The surface covered by this nanobody, on an SseB protein N-terminal domain-containing protein from Leucobacter komagatae, consists of short strands and adjoining loops, with hydrophobic side chains lying among charged ones. All structures and binding effects described here are computed predictions, not measurements.

Target sequence: MIPPVLYLPMRMSDDGTSGADLRELPDGRRALLAYTALDRLALQCGEEQPWSLVGIEALAELKSEHKFDVVAFDPEIAPQLRVGGKLL

Starting nanobody: EVKLVESGGGLVQPGGSLRLSCAASGSISSFLAIGWYRQTPGKQRDLVADILGIFNKNYGDSVKGRFTISRDNTKNTVYLQMNSLKPEDTAVYYCYGWSVSDTEYWGQGTQVTVSS

Predicted structure:
Amino acid sequence: MIPPVLYLPMRMSDDGTSGADLRELPDGRRALLAYTALDRLALQCGEEQPWSLVGIEALAELKSEHKFDVVAFDPEIAPQLRVGGKLL
Amino acid sequence: EVKLVESGGGLVQPGGSLRLSCAASGSISSFLAIGWYRQTPGKQRDLVADILGIFNKNYGDSVKGRFTISRDNTKNTVYLQMNSLKPEDTAVYYCYGWSVSDTEYWGQGTQVTVSS
């Protein structure tokens, strides 16, 4: 069961703005990384990983506006992909 | 380097079933996406099914309701159960994996042929 809110790891852009971590799959779909609990985000992305809360209804609105194509729920992250307590 | 090896392809009559397996040489638990594409001669590869993160399963429109993707992380294997097969499902089926580091992993392909 998906909870009413999700934890999104955030990335800092080169221009100093932050946004949700989106990863482009080989077929061009943009995948939004999302965690169902904060402790899972901290475990997988790192204790220093910036994050934001988003409600399911707000996420559905972003999907309808084509801000992402698919969601990867609770992805497991290999340790070498974390640097400084954050996702690379 | 993780290598992906497909098995379970073959010749089947329309309406039949097949189960494809994709064995990985290493851990698949950290793949952002893992699943199946298929390709017919002269065409681009089409998404059949994949799993994003732990549980988000996605299917191509032409296979919804007939195919089921699953995985067993303890065996580093992903499966595709194909039911109610049709001649248009004839293709080479490729296992694929994709990691957060932008690394793509592709198997060699297994042929599925559906003909009367």
């Amino acid at each position: 069961m998906i909870p009413p809110v999700l934890y999104l790891p955030m990335r800092m852009s080169d221009d100093g703005t932050s946004g949700a971590d989106l990863r482009e799959l080989p077929d061009g779909r943009r995948a939004l990384l999302a965690y169902t609990a904060l402790d899972r985000l901290a475990l997988q992305c790192g204790e220093e990983q910036p994050w934001s809360l988003v409600g399911i209804e707000a996420l559905a609105e972003l999907k309808s506006e084509h801000k992402f194509d698919v969601v990867a729920f609770d992805p497991e992250i290999a340790p070498q992909l974390r640097v400084g307590g954050k996702l690379l | 380097e993780v290598k992906l090896v497909e098995s379970g392809g073959g010749l089947v009559q329309p309406g039949g079933s097949l189960r494809l397996s994709c064995a990985a040489s290493g851990s698949i638990s950290s793949f952002l996406a893992i699943g199946w594409y298929r390709q017919t001669p002269g065409k681009q590869r089409d998404l059949v099914a994949d799993i994003l993160g732990i549980f988000n399963k996605n299917y191509g429109d032409s296979v919804k309701g007939r195919f089921t993707i699953s995985r067993d992380n303890t065996k580093n294997t992903v499966y595709l159960q194909m039911n109610s097969l049709k001649p248009e499902d004839t293709a080479v089926y490729y296992c694929y994996g994709w990691s957060v580091s932008d690394t793509e992993y592709w198997g060699q392909g297994t042929q599925v042929t559906v003909s009367s």

Numbering runs sequentially along each chain rather than by an antibody scheme. Initially, the binder's CDR1 reaches target Glu76 and Ala78, CDR2 lies along target Val70 to Asp74, and CDR3 covers target Arg23 to Pro26. Each variant mutates the parent sequence, the best binder so far, and is compared with it.

Ser29Lys, in CDR1, has essentially no predicted effect on binding. A hydrogen bond to target Glu76 becomes a salt bridge with some packing, perhaps an even trade given the cost of ordering a flexible lysine. Ser29 stays.

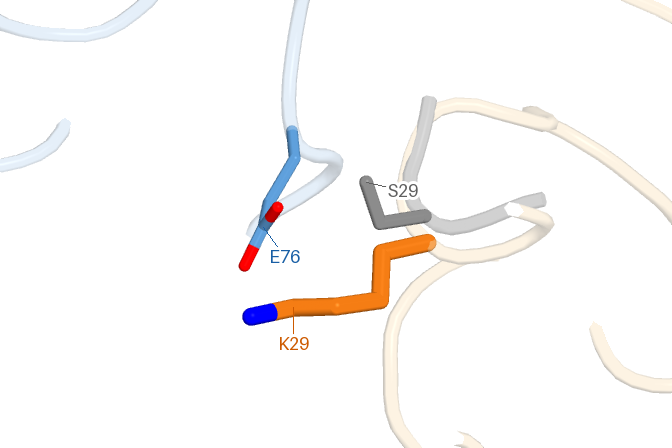
Ser29Lys beside target Glu76, with the old side chain gray, the new one orange and target residues blue. These views use one predicted model apiece and draw its polar contacts as dashes; the text counts only contacts that most of the models share.

Ser30Thr/Ile54Thr greatly boosts predicted binding and becomes the parent sequence. In CDR1, Thr30 adds packing against target Glu76 to the existing Ala78 contact. In CDR2, Thr54 preserves the main-chain hydrogen bond with target Phe73 and hydrogen-bonds to the backbone of Asp74, a residue that isoleucine only rested against. Binder Phe55 also gains contact with target Thr36. A small polar group plausibly suits that backbone, but neither mutation can be credited alone.

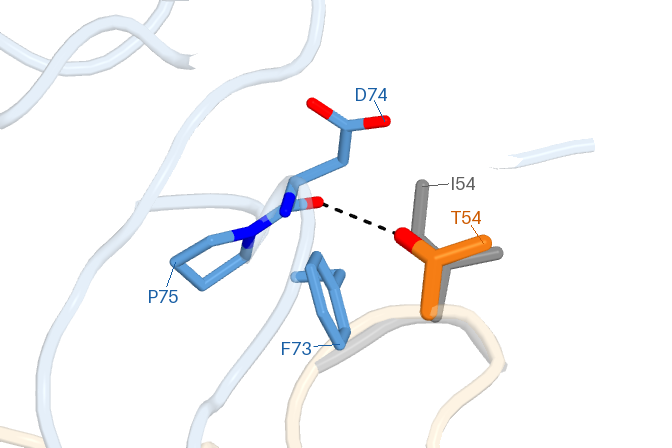
Ile54Thr with target Phe73, Asp74 and Pro75.

The model suggests that Thr30Met lowers affinity. Methionine only grazes target Glu76 and leaves Ala78, while binder Phe55 loses target Thr36. A compact side chain seems to fit this loop better, and Thr30 is retained.

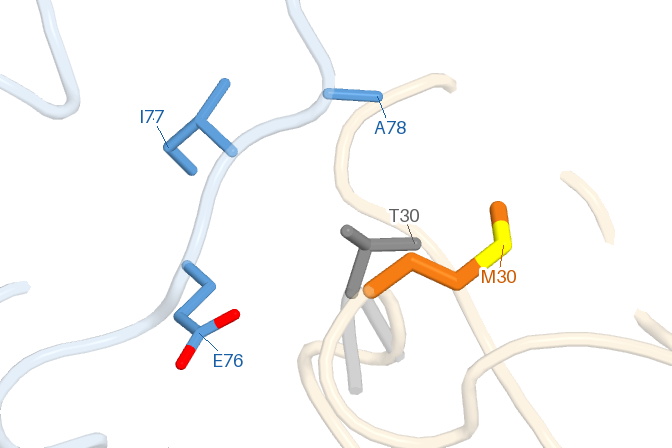
Thr30Met with target Glu76, Ile77 and Ala78.

For Thr54Ile/Phe55Ile, the prediction is much weaker binding. Ile54 gives up the hydrogen bond to the target's Asp74 backbone, and Ile55 keeps target Phe73 but loses the aromatic ring's reach to Ile2 and Thr36. Either loss could be responsible, and both CDR2 mutations are discarded.

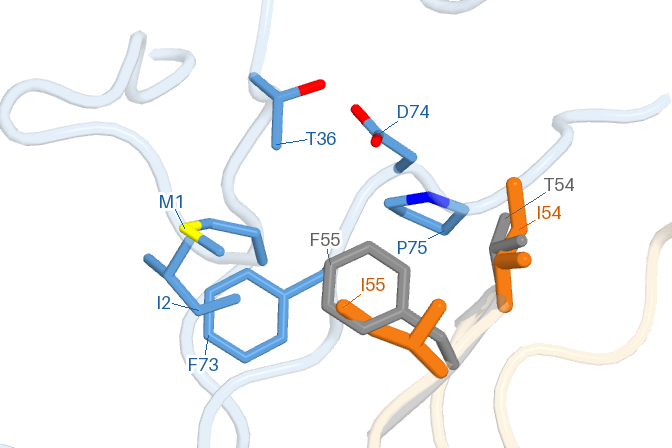
Thr54Ile/Phe55Ile with target Ile2, Thr36, Phe73 and Asp74.

Tyr96Leu, at the base of CDR3, is computed to be favorable and is carried forward. Tyrosine merely brushed target Arg29, whereas leucine sits against Pro26. This nonpolar contact apparently outweighs the loss of both binder Tyr37's hydrogen bond to target Asp27 and binder Phe55's contact with target Thr36.

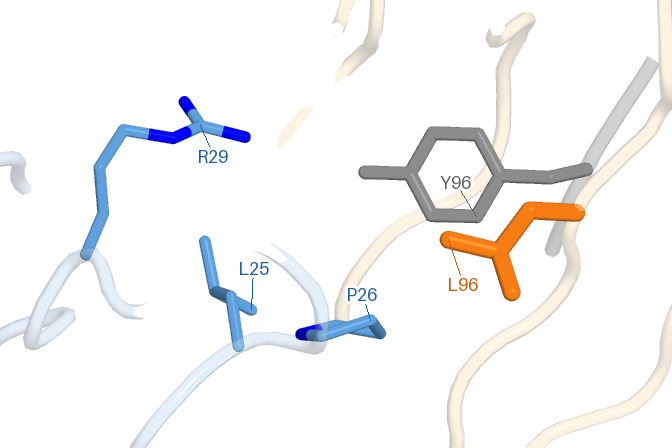
Tyr96Leu with target Leu25, Pro26 and Arg29.

Asp50Pro sharply reduces predicted binding and is dropped. The CDR2 aspartate forms a salt bridge with target Arg29, and the variant cannot be placed reliably on the target. Proline removes the charge and may also distort the binder's strand.

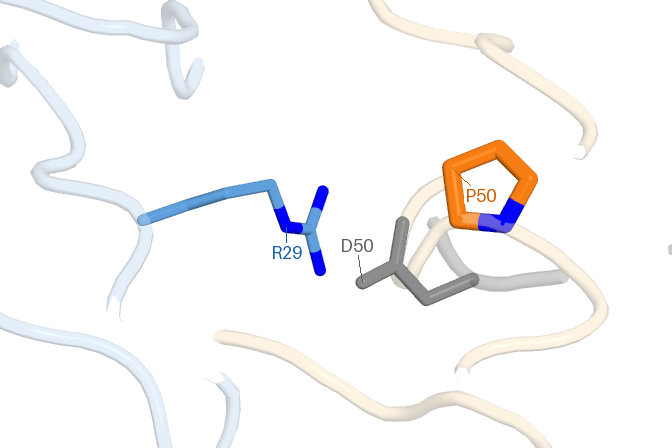
Asp50Pro near target Arg29, with the variant laid onto the parent's pose.

Modelled affinity stays about where it was with Ser99Val. This CDR3 serine only skims target Leu81 and valine finds no consistent partner, so the position seems peripheral. Serine remains.

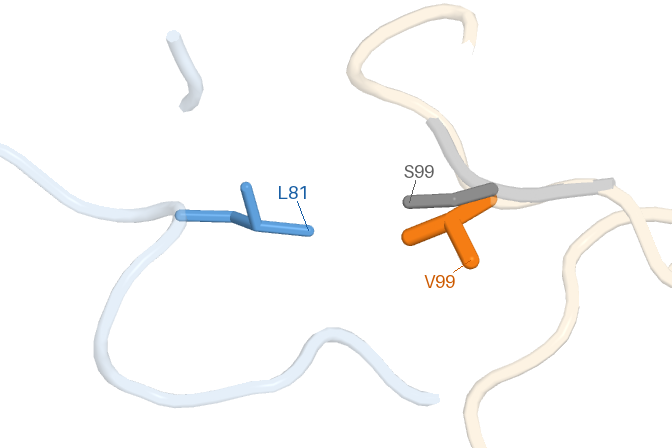
Ser99Val near target Leu81.

For Asp102Trp, also in CDR3, weaker binding is expected. Tryptophan lies against target Arg23 and Glu24, where aspartate hardly reached Glu24. The added contact does not explain the decline, although removing a negative charge near arginine might contribute. Asp102 is kept.

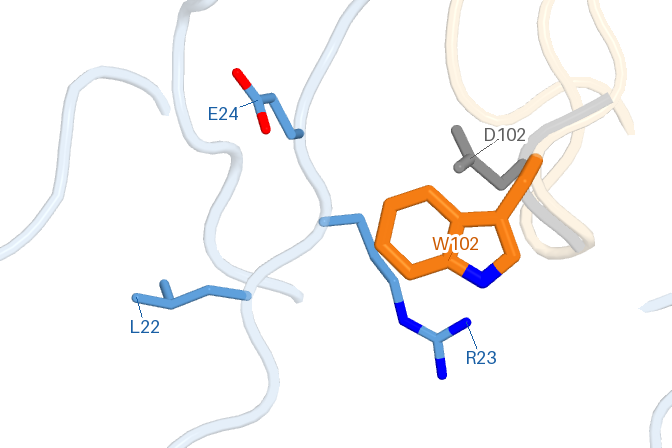
Asp102Trp with target Leu22, Arg23 and Glu24.

Gly53Ala is predicted to be strongly unfavorable and is rejected. The CDR2 glycine lightly touches target Ala72, Phe73 and Pro75, and with alanine no dependable binding arrangement emerges. There may be no room for a methyl group, or the loop may need backbone angles that favor glycine.

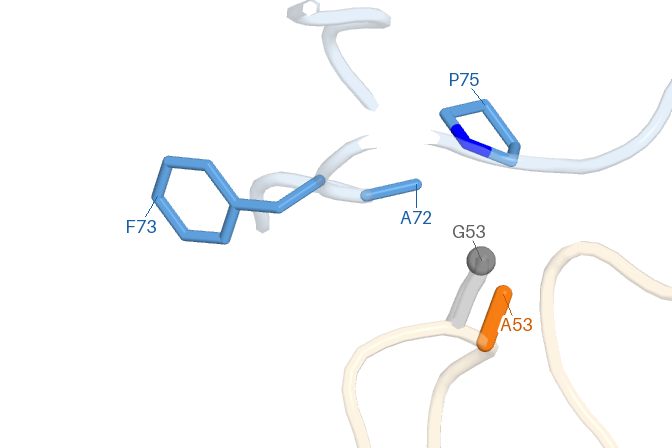
Gly53Ala with target Ala72, Phe73 and Pro75.

Ser101Tyr, in CDR3, reduces computed binding. Serine has only a glancing contact with target Leu81, while tyrosine packs against Arg23, Leu81 and Leu88 and hydrogen-bonds to Arg23 and the Leu88 backbone. These richer contacts leave the decline unexplained, and the parent sequence stands.

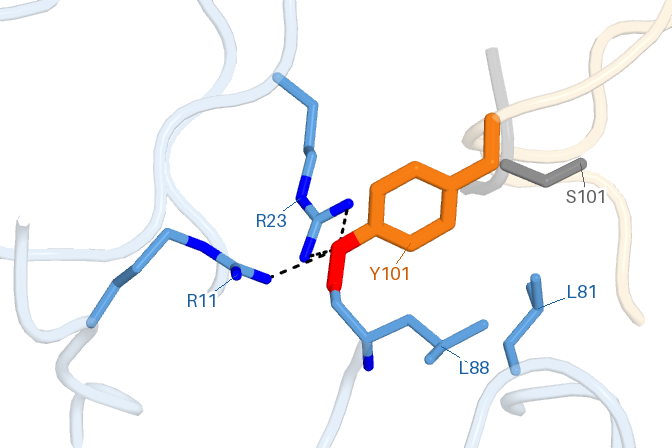
Ser101Tyr with target Arg23, Leu81 and Leu88.

The model gives Trp98Ile higher affinity, and it joins the parent sequence. The CDR3 tryptophan spanned target Arg23 to Pro26, whereas isoleucine meets only Pro26. Binder Tyr37 and Trp106 now also reach that proline, although binder Leu32 leaves target Ala72 and Pro75. Removing bulk may let neighboring side chains close around the proline ring.

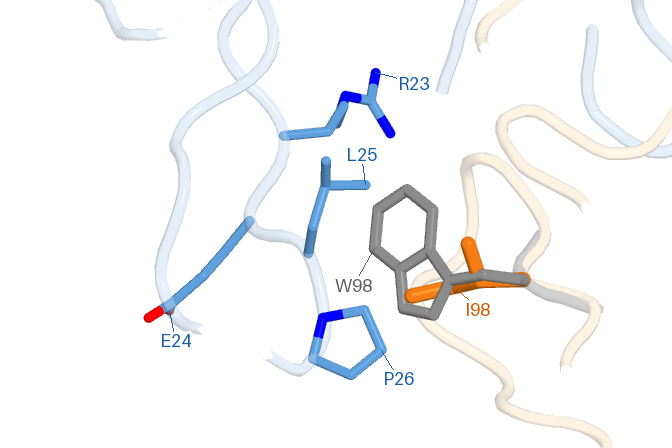
Trp98Ile with target Arg23, Glu24, Leu25 and Pro26.

For Val100Leu, in CDR3, the prediction is little change. The backbone hydrogen bond to target Arg23 and the packing against Ile77 persist, while contact with Leu81 gives way to Arg23 and Leu33. The patch appears to accept either aliphatic residue, and valine stays.

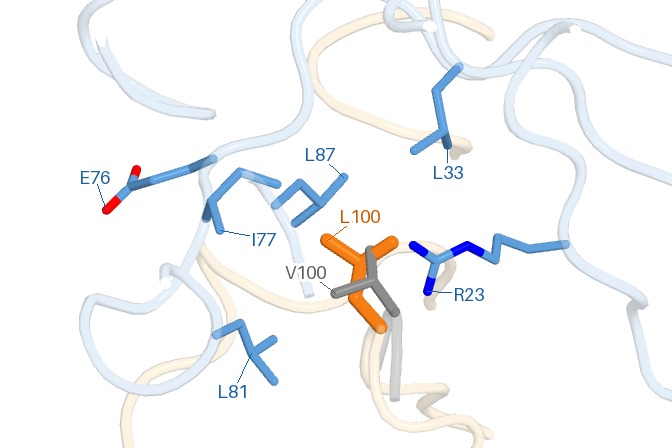
Val100Leu with target Arg23, Leu33, Ile77 and Leu81.

Leu52Val, in CDR2, is favorable in the model and is adopted. Valine holds target Val70 and Ala72 but releases Leu25 and Val71. Binder Leu32 and Ile98 take up target Leu25, and binder Val100 gains packing against target Arg23, suggesting that the shorter side chain lets the other loops settle closer.

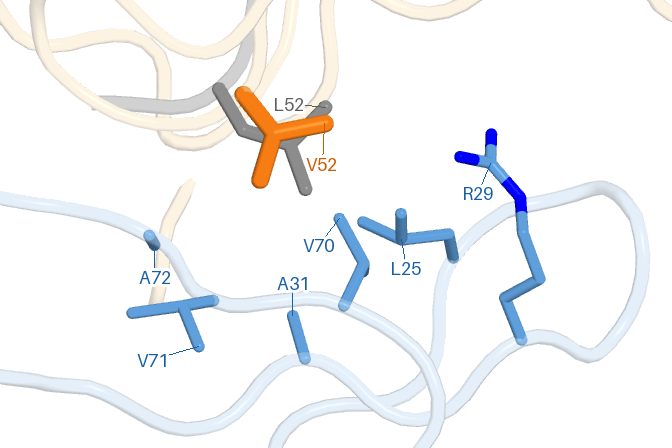
Leu52Val with target Leu25, Val70, Val71 and Ala72.

Ser101Ala leaves predicted binding much as it was. Alanine makes firmer contact with target Leu81, to no evident benefit. With the tyrosine result, this suggests that a small residue suffices here, and Ser101 is retained.

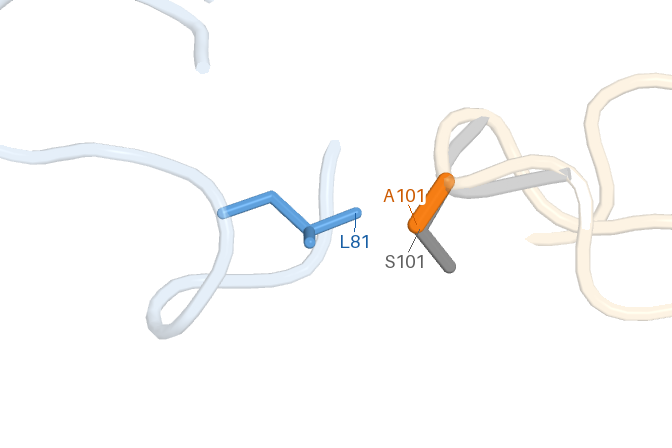
Ser101Ala beside target Leu81.

According to the model, Asp50Met lowers affinity steeply. Methionine cannot form the salt bridge with target Arg29, and the variant has no credible placement. Since methionine lacks proline's backbone restrictions, the missing charge is the likeliest cause common to both substitutions. Asp50 stays.

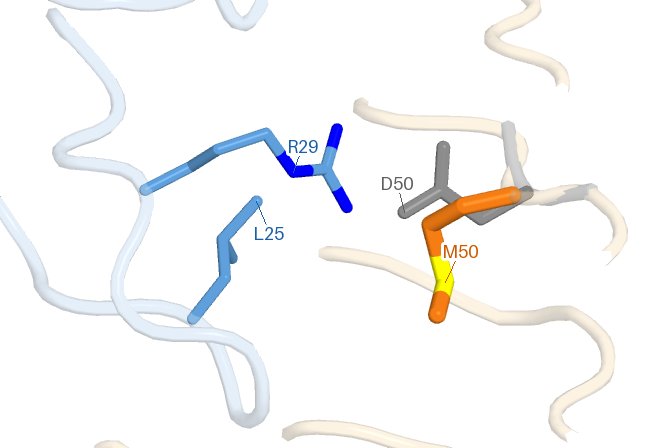
Asp50Met near target Leu25 and Arg29, with the variant laid onto the parent's pose.

For Val100Leu, now on the parent sequence containing Val52, the prediction is again roughly unchanged binding. Leucine keeps its interactions with target Arg23 and Ile77 and exchanges Leu87 for Leu33 and Leu81, while binder Tyr37 loses target Pro26. Gains and losses seem to cancel, so valine remains.

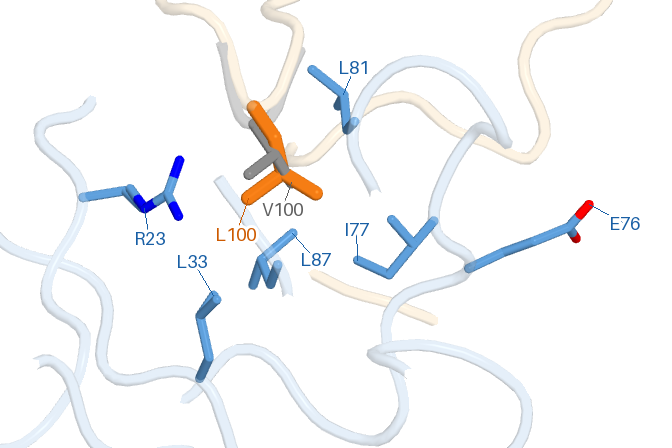
Val100Leu with target Arg23, Leu33, Ile77, Leu81 and Leu87.

Leu32Tyr, in CDR1, is computed to be unfavorable and is set aside. Both side chains contact target Arg23 and Leu25, but the larger ring may displace CDR3. Binder Ile98 loses target Leu25 and binder Glu104 loses target Pro26. New contacts, from binder Val100 to target Leu81 and a salt bridge from binder Asp102 to target Arg23, apparently do not compensate.

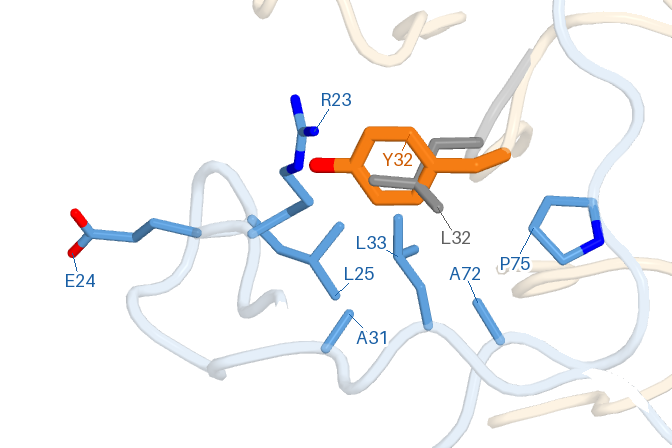
Leu32Tyr with target Arg23, Leu25 and Leu33.

Val52Met/Phe55Tyr greatly reduces predicted binding and is discarded. Met52 reaches target Leu25, as leucine once did, while binder Leu32 loses that contact and binder Val100 loses its packing against target Arg23. Tyr55 fails to hold target Ile2 and Phe73. Crowding at position 52 and a poorly accommodated hydroxyl at 55 are both plausible, but their effects cannot be separated.

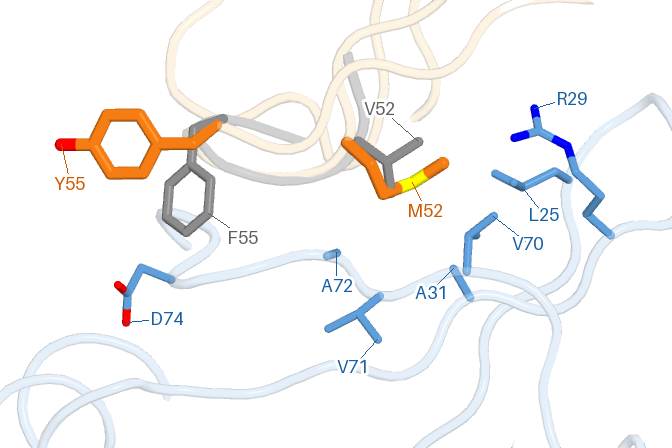
Val52Met/Phe55Tyr with target Leu25, Val70, Ala72 and Asp74.

The model suggests that Glu104Phe, in CDR3, leaves affinity lower than before. Either side chain rests on target Pro26, but binder Leu32 shifts from target Leu25 to Leu33, and binder Val100 trades packing against target Arg23 for Leu81. The ring may unsettle the neighboring fit, and Glu104 is kept.

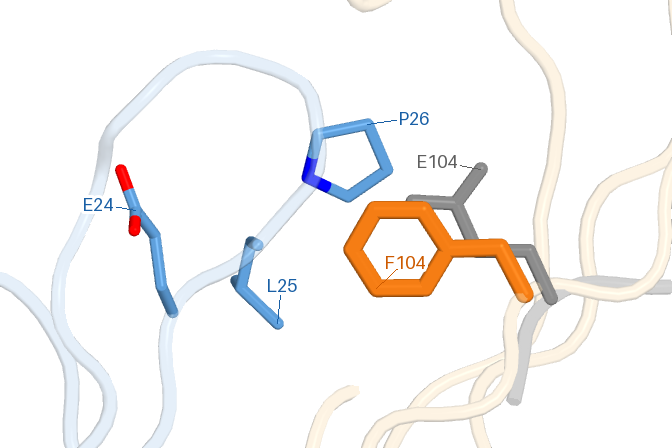
Glu104Phe with target Glu24, Leu25 and Pro26.

The best design overall carries Ser30Thr/Leu52Val/Ile54Thr/Tyr96Leu/Trp98Ile. It is predicted to bind far better than the starting nanobody, through a confidently modelled interface.

Final nanobody: EVKLVESGGGLVQPGGSLRLSCAASGSISTFLAIGWYRQTPGKQRDLVADIVGTFNKNYGDSVKGRFTISRDNTKNTVYLQMNSLKPEDTAVYYCLGISVSDTEYWGQGTQVTVSS

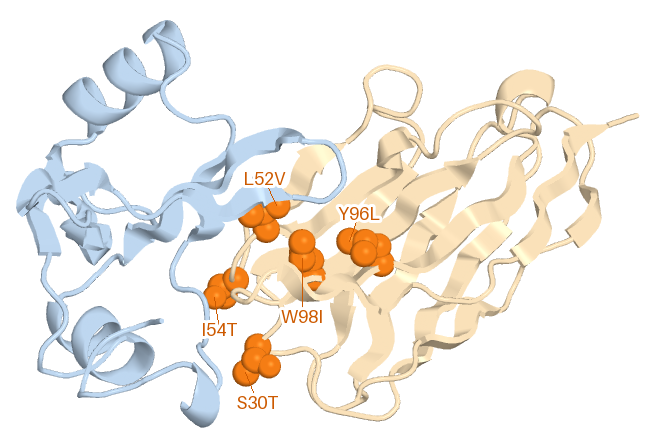
The whole final complex, with the target pale blue, the binder pale orange and side chains that differ from the start as orange spheres.

The predictions favor a binder anchored through CDR2, with aspartate at position 50 facing target Arg29 and glycine at 53 beside target Ala72 and Phe73. The best design also has Thr54 hydrogen-bonding to the target's Phe73 and Asp74 backbone and Phe55 against target Ile2 and Phe73, although these two positions were only varied alongside other mutations.

Around this anchor, the model prefers modest aliphatic side chains: valine at binder position 52 on target Val70 and Ala72, leucine at 32 on Arg23 and Leu25, and leucine at 96 and isoleucine at 98 around Pro26. Binder position 100 takes valine or leucine against target Ile77, and position 30 prefers threonine to methionine beside target Glu76 and Ala78. Positions 29 and 99 tolerate the substitutions tried. The predictions argue against removing the charge at 50, adding a side chain at 53, or introducing aromatic bulk at 32, 101, 102 or 104, even where it adds contacts.